# Fitting a nanobody to the helices of TerB

A methionine lies exposed among charged and aliphatic side chains on a largely helical face of the tellurite resistance protein TerB from Sphingomonadales. That face is the site for a nanobody of 115 residues. All structures and binding outcomes here are computed, not measured.

Target sequence: MAEPEYERILSQLKLALLSDCACKDVLSDAEKEARDAGLSGADIDAALGERSFDVRTAAILDLGCAIRNDDSAALDSAMRRALALGLTAEELDFFTGFVLEFRGLTRL

Starting nanobody: QLQLVESGGGLVQAGGSMRLSCAASRNIRFYRVGWHRQAPGKQRELVAKILADLTLYADSVKGRFTISRDNTKNTVYLQMNSLKVEDTAVYYCAAFTGSGSETYWGQGTQVTVSS

Computed backbone of the complex, before any changes:
């Protein structure tokens, strides 16, 4: 997975993870980061709804939201789907590691 | 605080098998849990890690070691087969909580593989 693709996915993941909080400053920064990564307004709107037009990105968002929500069944389901879509163990380790780190920073 | 207690280490002959356990003081289902090892004079290295069904292994142990978990016992296991003298190390369990990159470590268990 190329570096610019990682940036676009991370931007969407941040937006999805922040979609249920009152973290105005952090959300504003995440929206700016998404625009800087080249995401359209439609991409940003979808990510704020915890969705993506790209099926691989959508699976990653589902993983992130399952971890944020402490939802065991959703985590198991999302992981199986992500692996079935051909995401590698290394890619999934990177994104889930990001979510765990991000969760620690936003849980106040 | 999360507490991790390793057990199952000891002396084993090369070619043998051993199973390590990492018992956690609370539910660790959503934590990334891993086994690390440190041989004398070397840096601590990752051996294996697990989150849900996602497992990842160091190249040196692929096919020989298996990480698994039992969520009803808050325990993560490392099954070590086809052991080699170079697997001799202190093995540590670690859990990543996501609270500002904080990692919790156990005290370690010695694994000694004799030829």
């Amino acid at each position: 997975m190329a570096e610019p693709e990682y940036e676009r996915i991370l931007s969407q993941l941040k937006l999805a993870l922040l979609s249920d909080c009152a973290c105005k400053d952090v959300l504003s920064d995440a929206e700016k980061e998404a625009r800087d990564a080249g995401l359209s307004g439609a991409d940003i709107d979808a990510a704020l709804g915890e969705r993506s037009f790209d099926v691989r990105t959508a699976a990653i968002l589902d993983l992130g939201c399952a971890i944020r929500n402490d939802d065991s069944a959703a985590l198991d389901s999302a992981m199986r789907r992500a692996l079935a879509l051909g995401l590698t163990a290394e890619e999934l380790d990177f994104f889930t590691g990001f979510v765990l780190e991000f969760r620690g920073l936003t849980r106040l | 605080q999360l507490q991790l207690v390793e057990s199952g280490g000891g002396l084993v002959q090369a070619g043998g098998s051993m199973r390590l356990s990492c018992a956690a003081s609370r539910n660790i289902r959503f934590y990334r849990v891993g086994w690390h090892r440190q041989a004398p004079g070397k840096q601590r290295e990752l051996v294996a890690k697990i989150l849900a069904d996602l497992t990842l292994y160091a190249d040196s142990v692929k096919g020989r070691f298996t990480i698994s978990r039992d969520n009803t016992k808050n325990t993560v296991y490392l099954q070590m087969n086809s052991l080699k003298v170079e697997d001799t190390a202190v093995y540590y369990c670690a859990a990543f909580t996501g609270s500002g990159s904080e990692t919790y470590w156990g005290q370690g268990t010695q694994v000694t593989v004799s030829s």

Numbering runs sequentially along each chain and follows no antibody scheme. Each trial mutates the template, meaning the best design so far, and is compared with it.

## The CDR3 backbone and aromatic ring

Is binding preserved in the G98R variant? No, it is predicted to fall sharply. In CDR3, binder G98 forms a backbone-to-backbone hydrogen bond with target G104, whereas the arginine variant has no reliable placement. Such a close approach probably leaves little room for a long side chain.

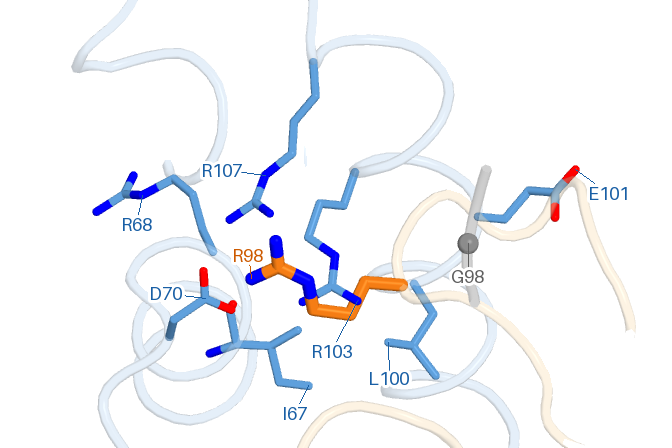
G98R overlaid on the earlier pose near target D70, L100 and R103, with the old residue gray, the new one orange and the target blue. Dashes in these pictures mark polar contacts in a single prediction; the text goes by what most predictions agree on, which may be fewer bonds.

Would F96Y give you a better binder? No, the prediction is a worse one. Binder F96 rests against target L100 and E101, and with tyrosine the docking becomes uncertain. The added hydroxyl may be costly to bury there, so phenylalanine stays.

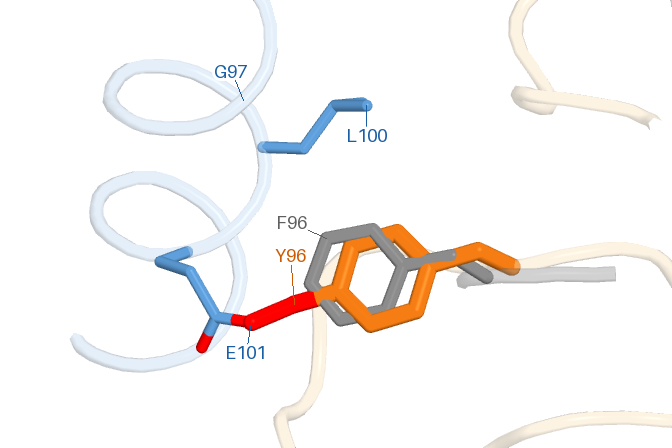
F96Y beside target G97, L100 and E101.

## A salt bridge and the interface rim

What does K49R do to target engagement? Probably nothing much. Lysine and arginine at this CDR2 position both form a salt bridge with target D93, suggesting that either positive group serves. The template keeps lysine.

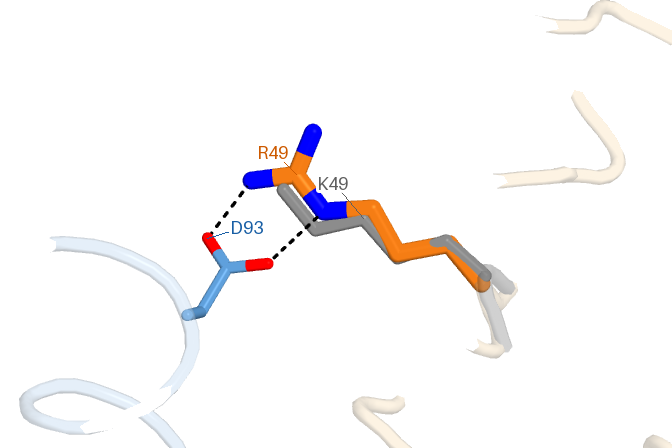
K49R beside target D93.

Is S101K bad news for binding? No, the prediction is neutral. Binder S101 only grazes target E101, and lysine finds no lasting partner despite its complementary charge. Proximity alone does not make a salt bridge, and serine remains.

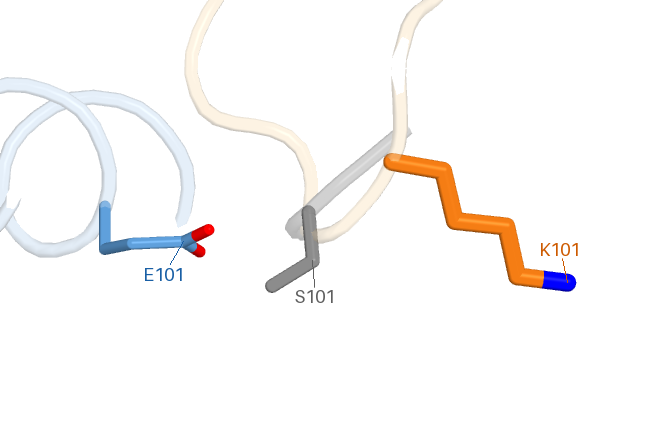
S101K with target E101.

What is the verdict on Y31S? Neutral, as modelled. In CDR1, Y31 brushes target R103, while serine makes no consistent contact. The ring seems to contribute little, but removing it gains nothing and the template is unchanged.

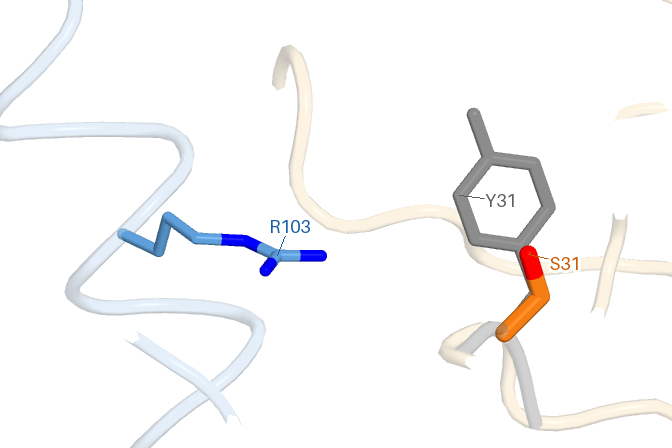
Y31S near target R103.

Does binding survive G100H? Yes, and it is predicted to improve. Binder G100 skims target E101 and G104, while histidine holds no steady contact. However, binder T97 gains a hydrogen bond to target R103, so the benefit may come indirectly through the shape of CDR3. G100H enters the template.

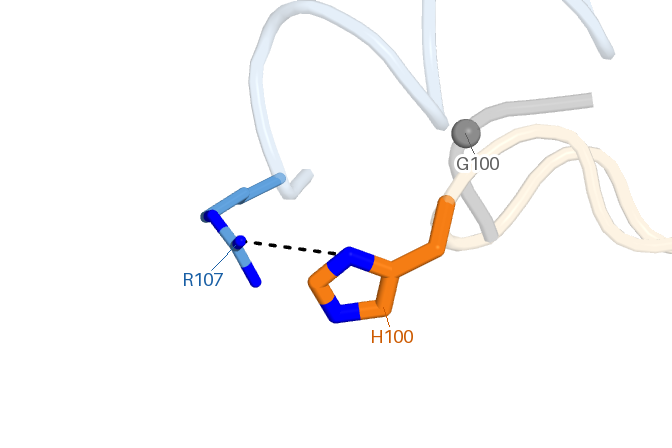
G100H near target R107, with the old binder overlaid on the new pose.

## CDR2 against the helices

Would ordering L56I get you a better binder? Yes, a far better one by prediction. L56 lies against target A89 and E90, and isoleucine against A89 and D93. Branching nearer the backbone may fit this surface more snugly. The contacts hardly explain so large a gain, since binder F96 loses its contact with target E101 and binder T97 its new hydrogen bond. L56I is carried forward.

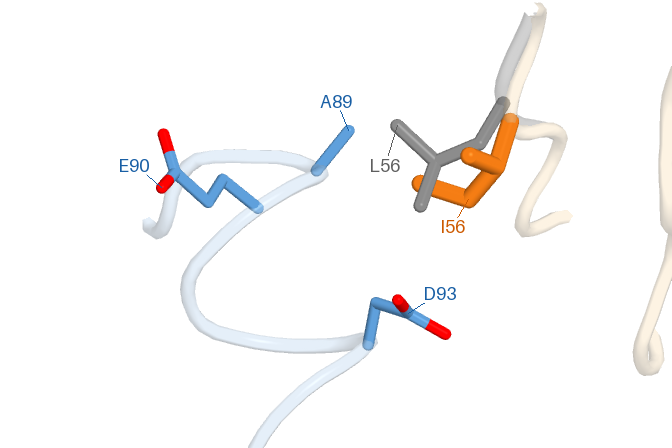
L56I beside target A89, E90 and D93.

What should you expect from L54F? Probably much weaker engagement. Binder L54 nestles among target M79, A89 and L92, but the phenylalanine variant finds no convincing pose. This hydrophobic patch appears to be selective about shape, and a rigid ring may be too bulky.

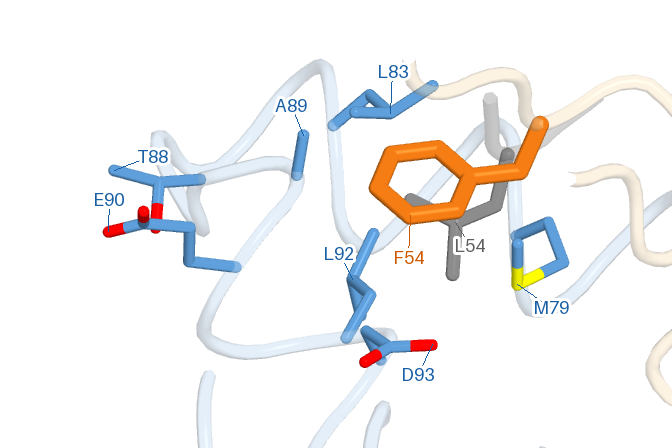
L54F among target M79, L83, A89 and L92.

## CDR1 and the other loop edges

Do F30W and T55F together spell trouble? Yes, predicted binding suffers badly. Binder F30 leans on target D70, and T55 in CDR2 just reaches target A89. With both enlarged, the nanobody cannot be placed reliably. Crowding is plausible, but neither mutation can be blamed alone.

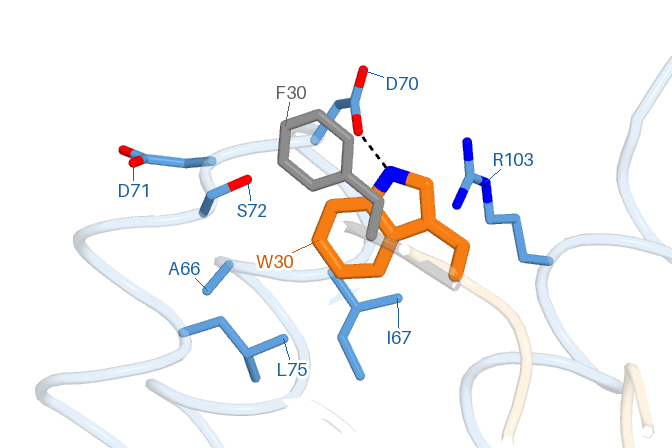
F30W, from the double mutant, near target D70, S72 and L75.

How does R29Y fare? It is computed to be detrimental. Binder R29 lightly touches target S72 and L75, while tyrosine settles against both and hydrogen-bonds to target D76. Binder F30 also gains contact with target L75, and binder R32 trades packing against target L100 for a salt bridge with D93. These richer contacts do not explain the decline, and arginine stays.

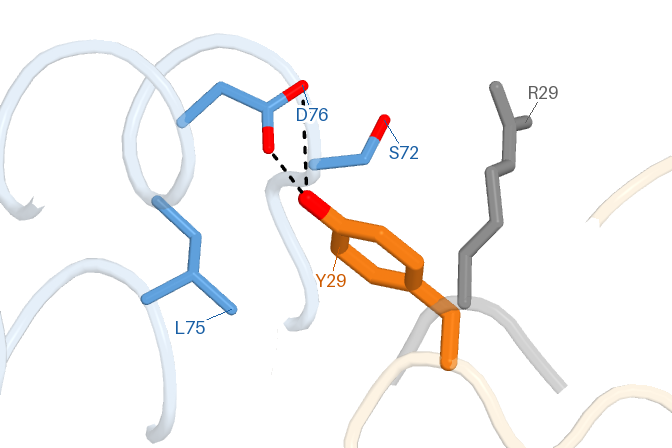
R29Y beside target S72, L75 and D76.

Is binding maintained with S99T? No, it is predicted to drop steeply. In CDR3, S99 has no stable target contact. Threonine grazes target G104, and binder R32 again gains a salt bridge with target D93. The extra methyl group might disturb the loop, but the contacts offer no clear cause.

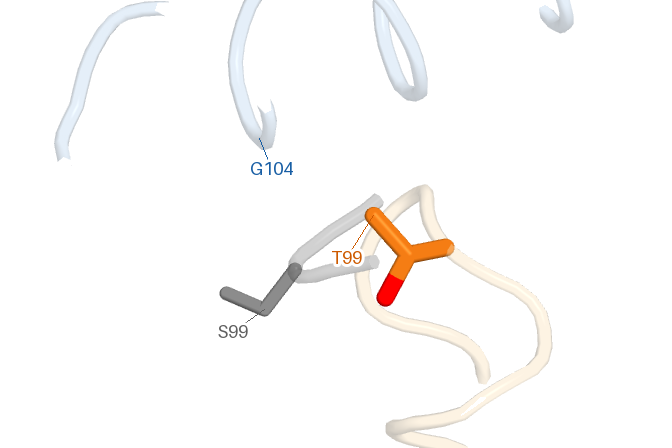
S99T near target G104, with the old binder overlaid on the new pose.

Would F30L outperform the template? Yes, it is expected to bind better. Where F30 meets only target D70, leucine reaches both D70 and S72, although binder T97 loses its backbone hydrogen bond to target R103. A smaller aliphatic group may sit more easily where the target's loop joins a helix. F30L joins the template.

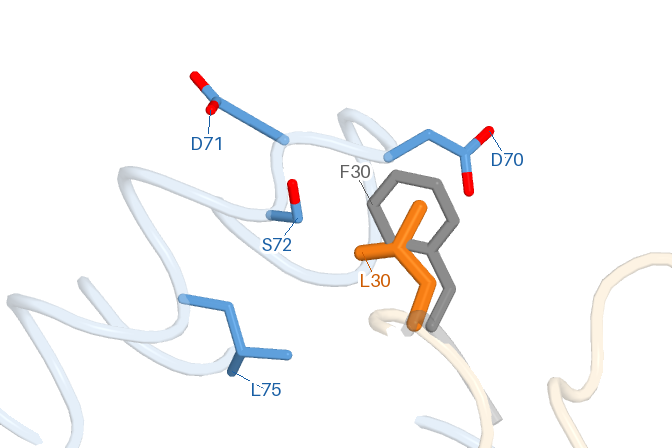
F30L with target D70, D71, S72 and L75.

## The hydrophobic patch and its charged flank

What follows from L54A? Probably far weaker engagement. In this template, L54 contacts target M79, A89, L92 and D93, and with alanine no dependable pose emerges. A lone methyl group presumably leaves the patch underfilled, much as phenylalanine may overfill it.

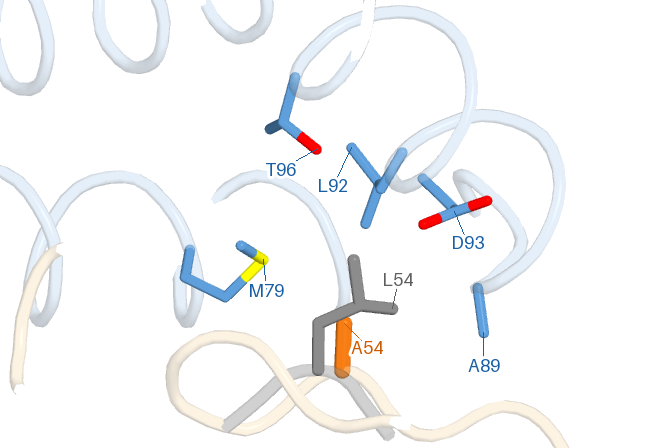
L54A among target M79, A89, L92 and D93.

Is pairing L54I with T97I bad news? Yes, modelled binding suffers greatly. The template has L54 seated by target M79 and L92, and T97 skimming target L100 and R103. The double mutant's placement is uncertain. Altered branching at binder position 54 could spoil the fit, though T97I may equally be responsible.

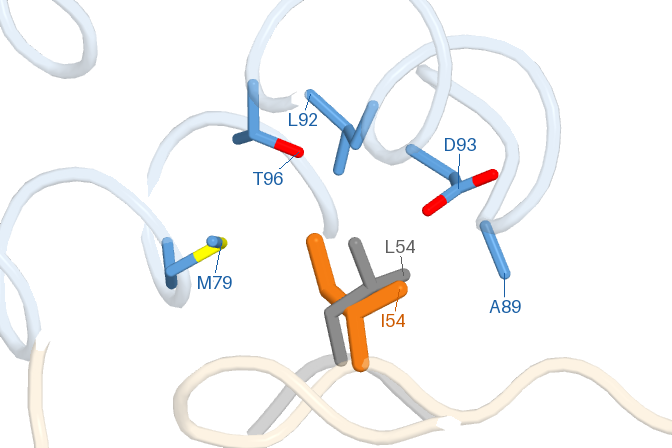
L54I, from the double mutant, near target M79, A89 and L92.

What is the verdict on R29D with T97R? Beneficial, by prediction. Binder R29 rests against target S72, whereas aspartate only brushes S72 and L75. At binder position 97, arginine replaces threonine's glancing contacts with a salt bridge to target D70 and a backbone hydrogen bond to target R103. These may outweigh repulsion from R103's nearby positive charge, although this trial cannot divide the credit. Both mutations are kept.

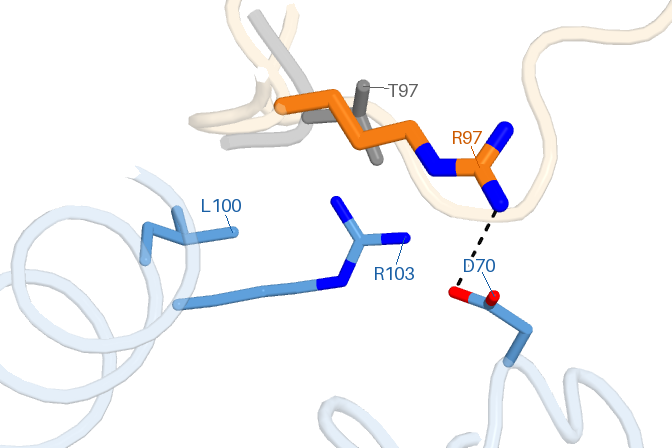
T97R, from the double mutant, beside target D70, L100 and R103.

Does binding hold up with R97V? No, it is predicted to weaken. Valine gives up the salt bridge to target D70 and the backbone hydrogen bond, leaving only a faint touch on target R103. Because binder D29 is unchanged, this supports a contribution from the arginine itself, which stays.

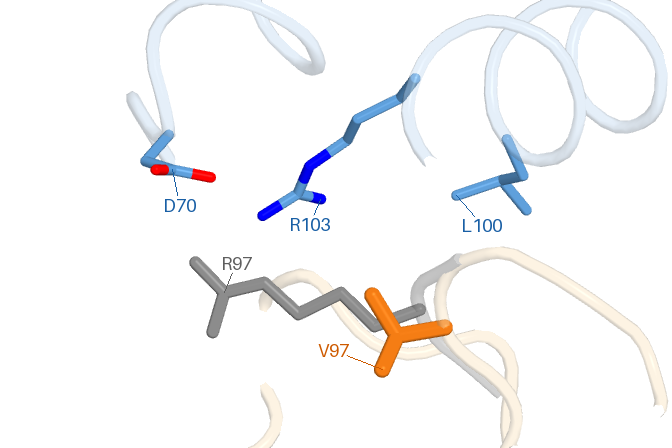
R97V beside target D70, L100 and R103.

Would L51T be a better binder to order? No, it is predicted to be far worse. In CDR2, L51 presses against target M79 and T96, and the threonine variant has no trustworthy pose. A shorter, more polar side chain probably cannot cover the methionine as leucine does.

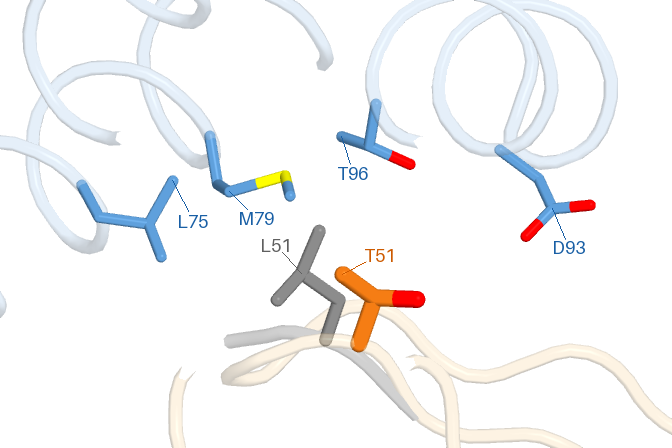
L51T among target L75, M79, D93 and T96.

## What TerB wants from a binder

The best design overall carries R29D, F30L, L56I, T97R and G100H. It is predicted to bind far better than the starting nanobody, and its interface is modelled with confidence.

Final sequence: QLQLVESGGGLVQAGGSMRLSCAASRNIDLYRVGWHRQAPGKQRELVAKILADLTIYADSVKGRFTISRDNTKNTVYLQMNSLKVEDTAVYYCAAFRGSHSETYWGQGTQVTVSS

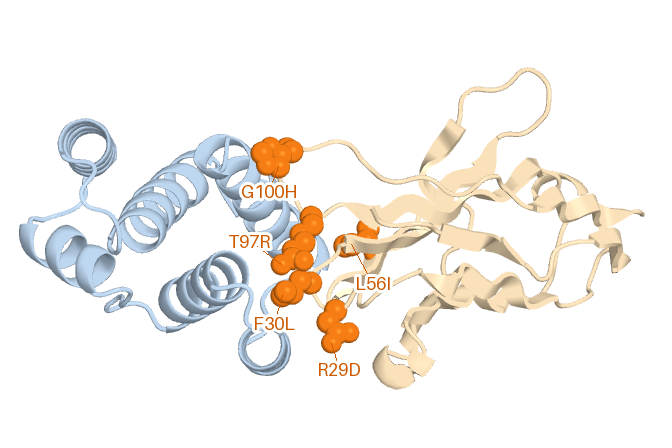
The whole final complex, with the target pale blue, the binder pale orange and side chains that differ from the start as orange spheres.

The predictions favor an aliphatic CDR2 surface. Binder L51, A52 and L54 gather around target M79, while L54 and I56 cover target A89 and D93. Shape appears to matter, with leucine preferred at positions 51 and 54 and isoleucine at 56. Beside them, either lysine or arginine at binder position 49 can pair with target D93.

In CDR3, they favor phenylalanine at 96 against target L100 and E101, arginine at 97 reaching target D70, and glycine at 98 meeting the backbone of target G104. Histidine at binder position 100 seems to help indirectly. In CDR1, leucine at 30 suits target D70 and S72, and binder R32 lies against target L100.

The predictions argue against enlarging or truncating binder L54, putting a small polar residue at 51, placing tyrosine at 29 or 96, and adding bulk at 98 or 99. They seem to reward close fit more than extra contacts.